# Nanobody substitutions against a Bradyrhizobium DUF2934 protein

The target was a DUF2934 domain-containing protein from Bradyrhizobium.

Target sequence: MQSAFIDHLSGLRRLEHQLRLARRAAALITDQATAKRLEEFAGEISLRVCRLKLESLEHETRRRAYELWERAARPHGRDAEFWLRAEREVVDQAKLGSCGG

Starting nanobody, numbered sequentially along the chain: QVQLVESGGGLVQAGGSLRLSCAASGSLSRFNDVGWYRQAPGKQRELVAAIYTGGRLYYADSVKGRFTLSRDNAKNTVYLQMNSLKPEDTAVYYCNVYVGSEYWGQGTQVTVSS

Co-folded model of the target and the binder:
């Protein structure tokens, strides 16, 4: 479990670095067509970064949803509600509230 | 700060359609997530549709194929299209969002006559 999580984080760091470089390059380029392509590329990387961060939290969200469900006396048919509550806590703690879209 | 206003409820015959809207005000331009709950008299409130962070959709089995959830981030508005309505869909419908904190609308009544 820890290996897949660590691999996910290293890929995330690579994409974040690429994002910073793409934004910096776009700000320095005077050719409008090239700058626009770099901004589009940066946008694509930003969305991938956001999705990877959300994916890295799925296991924590599932674990938390199970805890909340147990505390509520294991009610029938409410799994999605407990997922929603759990995801809010996990995403808020990771400061990913701007990640959806 | 953030105010949620539901609209679009009313009385409709079985088989009919309604579109609920949930509009947010304030400086918040985007929700982390959105849920539509409903509560019939004497019953527990239940989640019927949701948009999770990242865009994944959920529908309760009782509404799948009949309800469609969407949002317009530019208008800070969420919609619940309800088709093929049944008397058992009669309830007060609430939108519920999270943006650093949880917010609830005051609810909109949907009544489906047989």
């Amino acid at each position: 479990m820890q290996s897949a999580f660590i691999d996910h984080l290293s890929g995330l760091r690579r994409l974040e670095h690429q994002l910073r470089l793409a934004r910096r390059a776009a700000a320095l380029i005077t050719d409008q067509a090239t700058a626009k392509r770099l901004e589009e590329f940066a946008g694509e990387i930003s969305l991938r970064v956001c999705r990877l961060k959300l994916e890295s939290l799925e296991h924590e969200t599932r674990r938390r949803a199970y805890e909340l469900w147990e505390r509520a006396a294991r009610p029938h048919g409410r799994d999605a509600e407990f997922w929603l509550r759990a995801e809010r806590e996990v995403v808020d703690q990771a400061k990913l509230g701007s990640c959806g879209g | 700060q953030v105010q949620l206003v539901e609209s679009g409820g009313g009385l409709v015959q079985a088989g009919g359609s309604l579109r609920l809207s949930c509009a947010a005000s304030g400086s918040l331009s985007r929700f982390n997530d959105v849920g539509w709950y409903r509560q019939a008299p004497g019953k527990q409130r239940e989640l019927v549709a949701a948009i999770y962070t990242g865009g994944r959709l959920y529908y309760a089995d009782s509404v799948k194929g009949r309800f469609t959830l969407s949002r317009d981030n530019a208008k800070n508005t969420v919609y619940l299209q309800m088709n093929s309505l049944k008397p058992e869909d009669t309830a007060v419908y609430y939108c519920n969002v999270y943006v650093g904190s949880e917010y609830w609308g005051q609810g909109t009544q949907v009544t489906v006559s047989s």

All structures and binding effects described here were predicted rather than measured.

## Tyr52Leu, Gly54Leu, Tyr58Arg

Leucine in place of Tyr52 and Gly54, with arginine in place of Tyr58, was predicted to tighten binding. Binder Leu54 packed against target Arg51, Leu54, Glu55 and Glu58, plausibly covering helical surface that glycine left exposed. Binder Leu52 gave up a hydrogen bond to target Ala80 but reached Glu87, and binder Arg58 reached target Trp83. The pose also shifted, further obscuring individual contributions. This mutant became the template for subsequent substitutions.

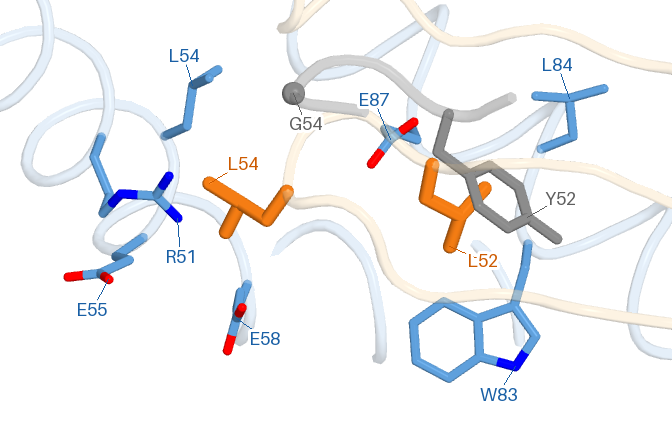
Leucine in place of Gly54 and Tyr52 (old side chains gray, new orange), with target residues including Arg51, Glu55 and Trp83 in blue. In every panel, a dashed line is a polar contact in that particular model; the text counts only contacts that most of the models share.

## Phe31Asn, Ala50Asp, Arg58Thr

With asparagine in place of Phe31, aspartate in place of Ala50 and threonine in place of Arg58, binding probably deteriorated sharply. No reliable complex emerged. Polar replacements may have spoiled the packing of binder Phe31 around target Leu47 and binder Ala50 against target Leu84.

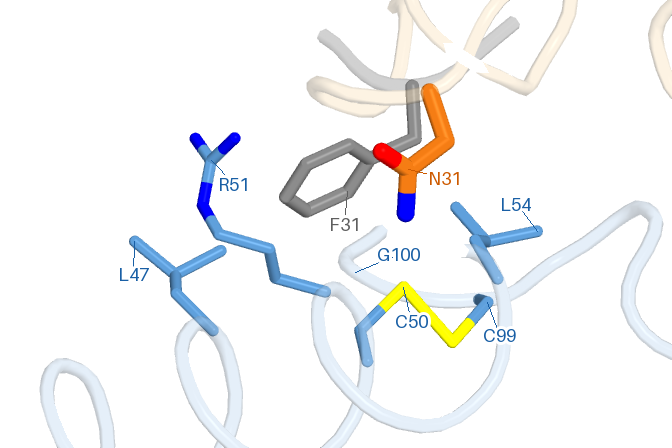
Asparagine in place of Phe31, overlaid on the template's pose beside target Leu47, Cys50 and Leu54.

## Leu52Asp, Thr53Ala

The mutant with aspartate in place of Leu52 and alanine in place of Thr53 was modelled as an improved binder and became the template. Binder Asp52 hydrogen-bonded to target Trp83, perhaps offsetting repulsion from Glu87. Binder Ala53 lost threonine's side-chain bond to target Glu87 but kept the backbone bond.

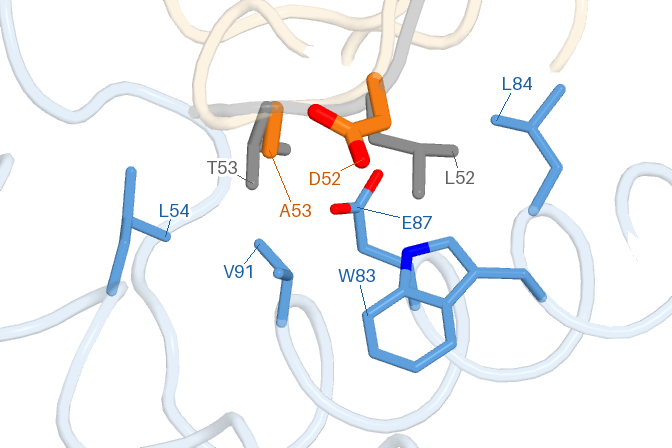
Aspartate and alanine in place of Leu52 and Thr53, near target Trp83 and Glu87.

## Ser29Ala, Asp52Ser, Gly100Ala

The predicted outcome of alanine in place of Ser29 and Gly100, with serine in place of Asp52, was a large loss of binding. Binder Ala29 lacked the hydroxyl that had bonded to the target's Cys99 backbone. Binder residue 52 switched its hydrogen bond from target Trp83 to Glu87, and binder Phe31 lost some packing.

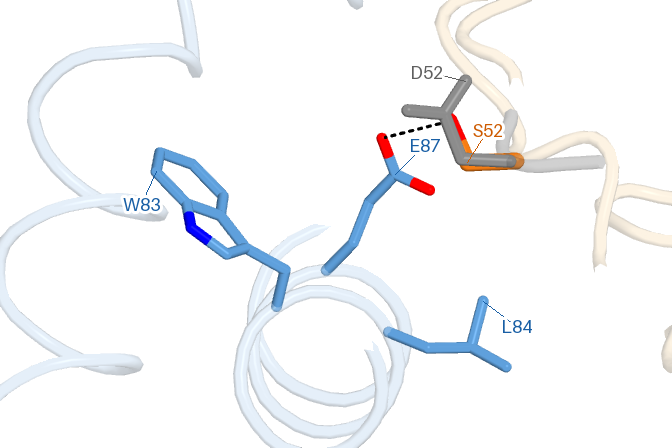
Serine in place of Asp52, near target Trp83 and Glu87.

## Asp52Val, Asn96Asp

With valine in place of Asp52 and aspartate in place of Asn96, affinity probably sank below the template's. Binder Asp96 turned a hydrogen bond with target Arg88 into a salt bridge, while valine only packed against target Trp83. Another acid may have added little, since binder Asp33 and Glu102 already paired with that arginine.

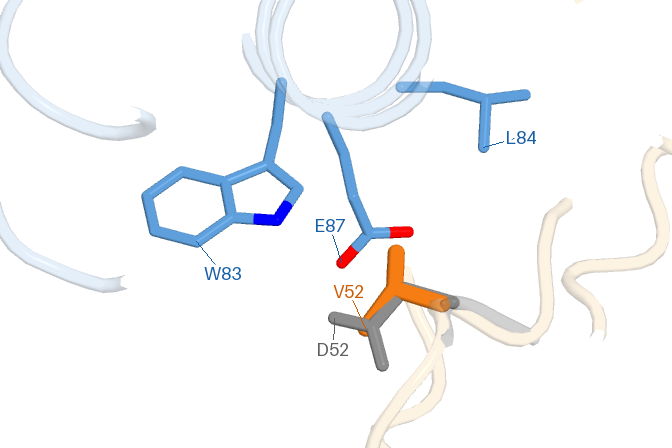
Valine in place of Asp52, beside target Trp83 and Leu84.

## Arg58Phe, Tyr98Gln, Gly100Lys

Per the model, phenylalanine in place of Arg58, glutamine in place of Tyr98 and lysine in place of Gly100 greatly lowered affinity. Glutamine hydrogen-bonded to target Arg88 but lost tyrosine's hold on Asp92. Lysine, despite its complementary charge, only grazed that aspartate.

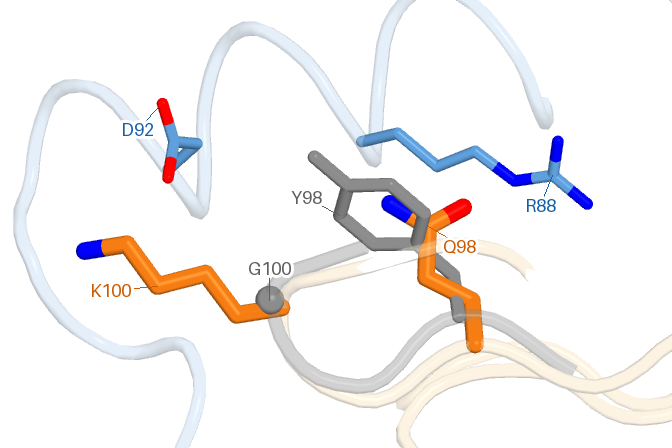
Glutamine and lysine in place of Tyr98 and Gly100, near target Arg88 and Asp92.

## Arg56Met, Tyr59Arg, Gly100Ala

Methionine in place of Arg56, arginine in place of Tyr59 and alanine in place of Gly100 were expected to make binding much weaker. The mutant could not be placed confidently. Uncharged methionine could not preserve the salt bridge to target Glu58, which was one possible cause.

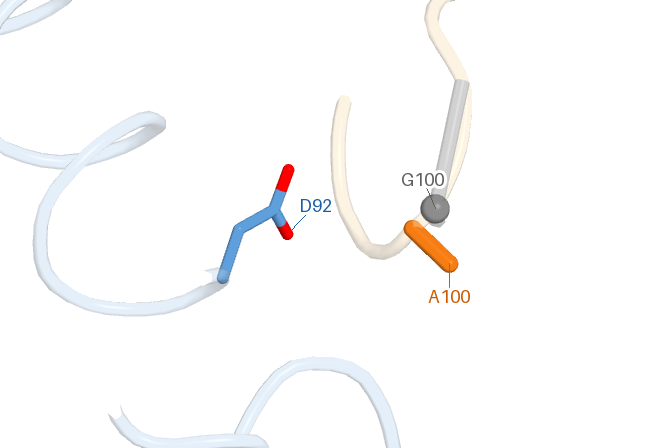
Alanine in place of Gly100, overlaid on the template's pose near target Asp92.

## Leu54Gly, Arg58Tyr, Tyr98Phe

With glycine in place of Leu54, tyrosine in place of Arg58 and phenylalanine in place of Tyr98, binding probably deteriorated severely. The pose was uncertain, but the substitutions removed both the leucine lying against target Arg51 and the hydroxyl bonded to target Asp92.

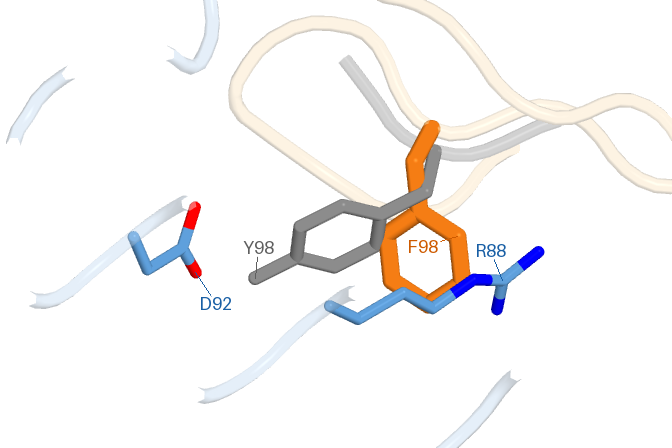
Phenylalanine in place of Tyr98, overlaid on the template's pose near target Arg88 and Asp92.

## Asn32His, Asp52Trp, Arg58Trp

The mutant with histidine in place of Asn32 and tryptophan in place of Asp52 and Arg58 was modelled as a badly compromised binder. Hydrogen bonds to target Gly77, Trp83 and Gly97 disappeared. Both tryptophans rested on target Ala80, where their bulk may have displaced neighbouring contacts.

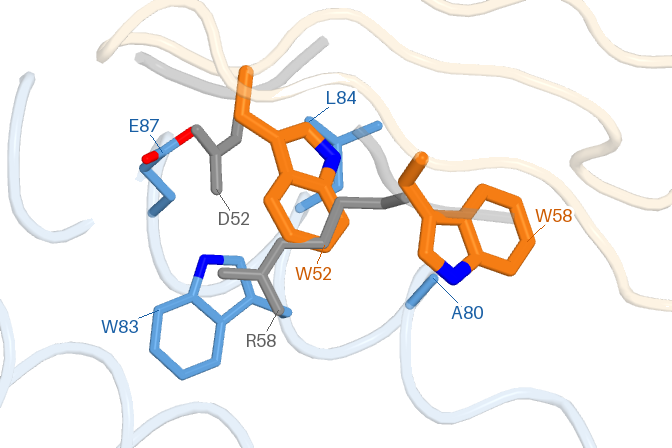
Tryptophan in place of Asp52 and Arg58, near target Ala80 and Trp83.

## Asn32Tyr, Asp52His, Leu54Ile

The computed outcome of tyrosine in place of Asn32, histidine in place of Asp52 and isoleucine in place of Leu54 was a loss of binding. Both new rings packed broadly. However, isoleucine retained only target Glu55, and binder Phe31 left target Leu47 and Cys50, suggesting that new contacts displaced more useful ones.

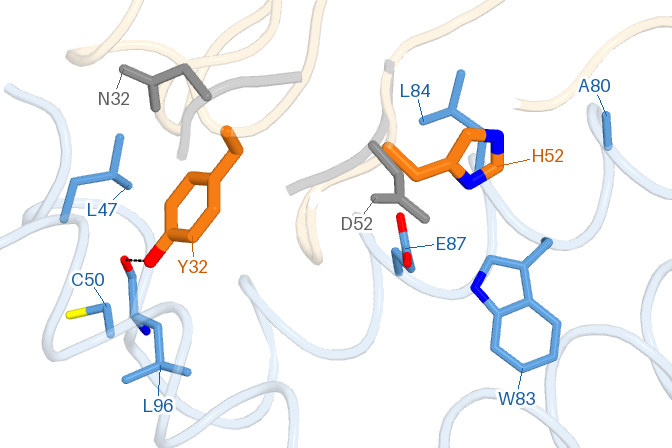
Tyrosine and histidine in place of Asn32 and Asp52, near target Leu47 and Trp83, with the template superimposed.

## Leu28Met, Asp33Ser, Asp52Leu

With methionine in place of Leu28, serine in place of Asp33 and leucine in place of Asp52, affinity probably rose above the template's. Serine exchanged a salt bridge with target Arg88 for hydrogen bonds, leucine covered target Trp83, Leu84 and Glu87, and methionine made little contact. Removing both negative charges near target Glu87 plausibly relieved repulsion. This mutant became the template.

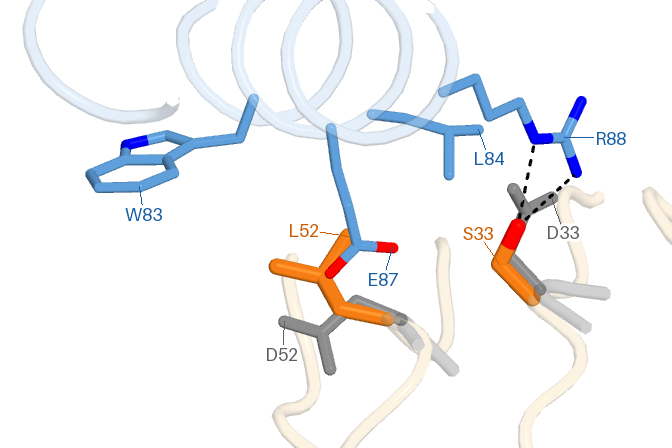
Serine and leucine in place of Asp33 and Asp52, near target Glu87 and Arg88.

## Arg58Tyr, Tyr98Asn, Glu102Ala

Per the model, tyrosine in place of Arg58, asparagine in place of Tyr98 and alanine in place of Glu102 sharply lowered affinity. No dependable pose was found, possibly because target Arg88 lost both an aromatic neighbour and its salt-bridge partner.

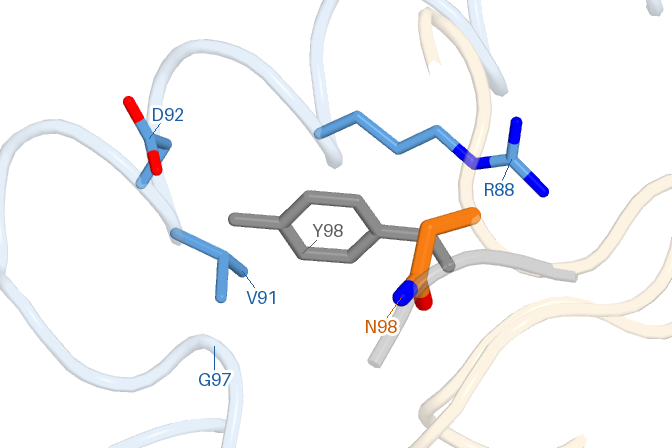
Asparagine in place of Tyr98, overlaid on the template's pose near target Arg88 and Asp92.

## Arg56Lys, Arg58Tyr, Tyr98Phe

Lysine in place of Arg56, tyrosine in place of Arg58 and phenylalanine in place of Tyr98 were predicted to weaken binding. Lysine kept the charge but lost the bridge to target Glu58, perhaps through its shorter reach. Phenylalanine could not hydrogen-bond to target Asp92, whereas binder Tyr58 preserved arginine's packing partners.

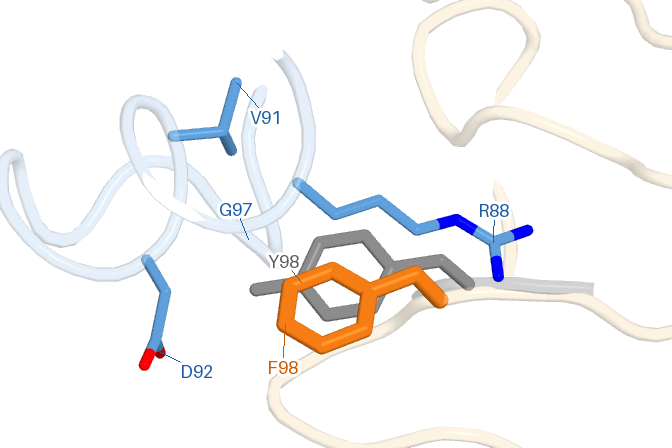
Phenylalanine in place of Tyr98, beside target Arg88 and Asp92.

## Leu52Arg, Arg58Tyr, Tyr98Phe

With arginine in place of Leu52, tyrosine in place of Arg58 and phenylalanine in place of Tyr98, binding probably deteriorated greatly. Binder Arg52 formed a salt bridge with target Glu87 but abandoned Trp83 and Leu84, and the pose moved. The preceding mutant shared the other substitutions and suffered less, suggesting that leucine's packing outweighed the new charge pair.

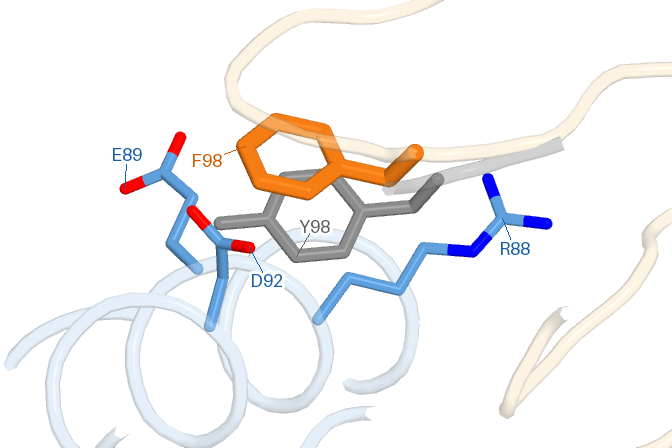
Phenylalanine in place of Tyr98, near target Arg88, Glu89 and Asp92, with the template superimposed.

## Phe31Tyr, Val34Glu, Glu102Asp

The mutant with tyrosine in place of Phe31, glutamate in place of Val34 and aspartate in place of Glu102 was modelled as a much poorer binder. Tyrosine kept none of phenylalanine's extensive packing, although aspartate maintained the bridge to target Arg88. Glutamate made no stable target contact and may have disturbed the nanobody's fold.

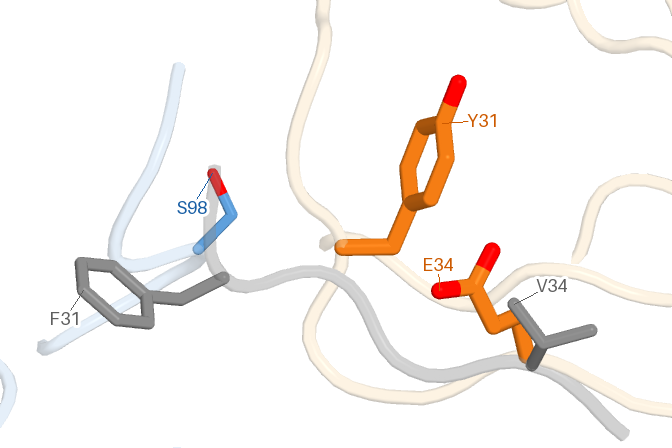
Tyrosine and glutamate in place of Phe31 and Val34, with target Ser98 and the superimposed template.

## Ser33Arg, Leu52Ile

The predicted outcome of arginine in place of Ser33 and isoleucine in place of Leu52 was a large loss of binding. Without a trustworthy pose, the cause remained unclear. Arginine may have repelled target Arg88, or isoleucine's branching may have fitted poorly against target Trp83.

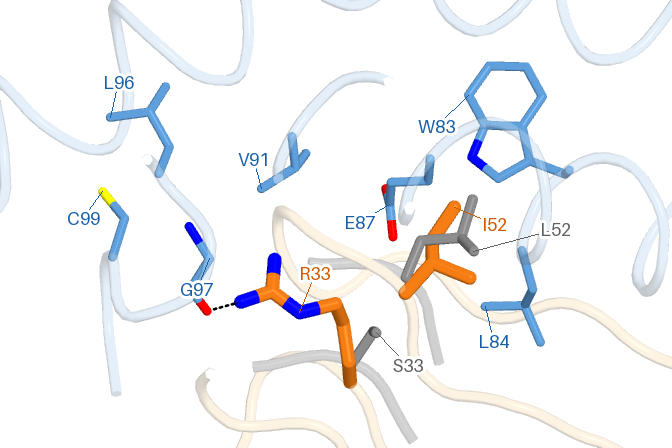
Isoleucine and arginine in place of Leu52 and Ser33, overlaid on the template's pose near target Trp83 and Glu87.

## Ala53Val, Leu54Val, Arg56Gln

With valine in place of Ala53 and Leu54, and glutamine in place of Arg56, affinity probably sank far below the template's. Both valines met target Leu57, but leucine's packing against target Arg51, Leu54 and Glu55 vanished. Glutamine reduced the salt bridge with target Glu58 to a hydrogen bond.

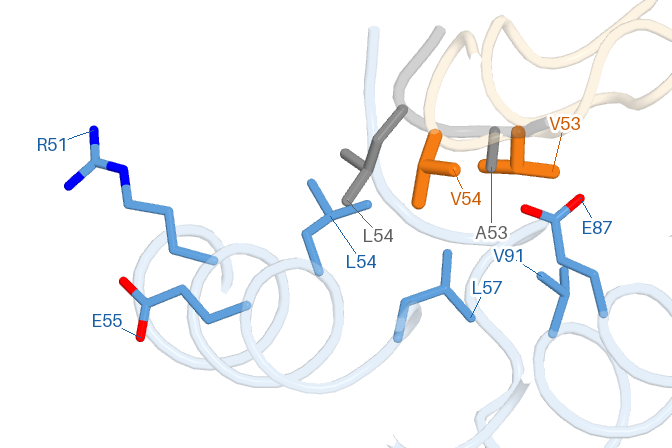
Valine in place of Leu54 and Ala53, near target Arg51, Leu57 and Glu87.

## Met28Ala, Arg30Met, Tyr98Trp

Per the model, alanine in place of Met28, methionine in place of Arg30 and tryptophan in place of Tyr98 lowered affinity. Binder Met30 still touched target Leu47 but lost the backbone bond to target Gly100. Tryptophan lay against target Arg88 and Asp92 without reproducing tyrosine's hydrogen bond.

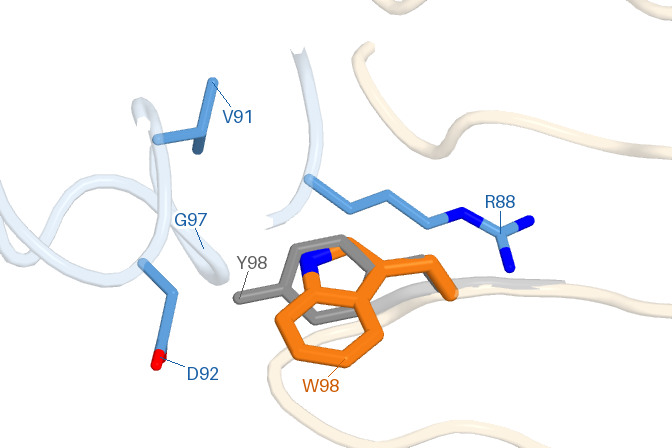
Tryptophan in place of Tyr98, beside target Arg88 and Asp92.

## Final design and target preferences

The best design carried Met28, Ser33, Leu52, Ala53, Leu54 and Arg58, and was predicted to bind far better than the starting nanobody.

Final sequence: QVQLVESGGGLVQAGGSLRLSCAASGSMSRFNSVGWYRQAPGKQRELVAAILALGRLRYADSVKGRFTLSRDNAKNTVYLQMNSLKPEDTAVYYCNVYVGSEYWGQGTQVTVSS

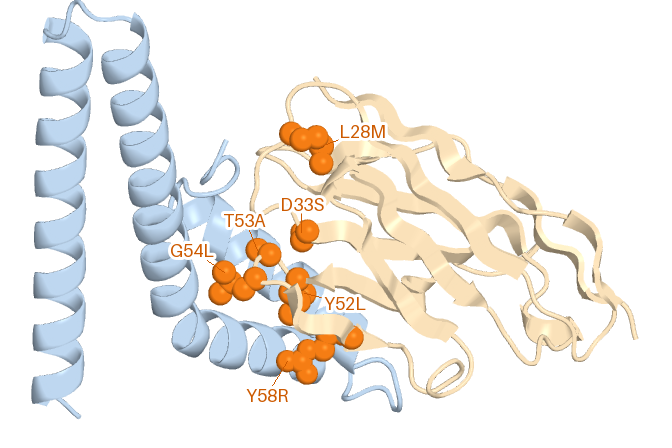
The final complex, with the target pale blue, the binder pale orange and substituted side chains as orange spheres.

Because substitutions were always combined, preferences at single positions remained inferences. The predictions favored hydrophobic side chains against the target's helices: binder Phe31 on target Leu47, Cys50, Arg51 and Leu54, binder Leu54 on target Arg51, Leu54 and Glu55, and binder Leu52 on target Trp83, Leu84 and Glu87. Aspartate also served at position 52 in an earlier template. Binder Leu47, Ala50 and Arg58 completed the packing around target Ala80 to Leu84.

The favored polar contacts joined binder Arg56 to target Glu58, the hydroxyl of binder Tyr98 to target Asp92, and the backbone of binder Ala53 to target Glu87. Target Arg88 was best served by the binder's small, neutral Ser33 and Asn96 together with acidic Glu102.

The predictions argued against clustering acids near target Glu87, putting bulky rings or arginine at binder position 52, and trading established packing for a new salt bridge. Even conservative replacements of binder Phe31, Leu54, Arg56 or Tyr98 appeared only in mutants expected to bind more weakly.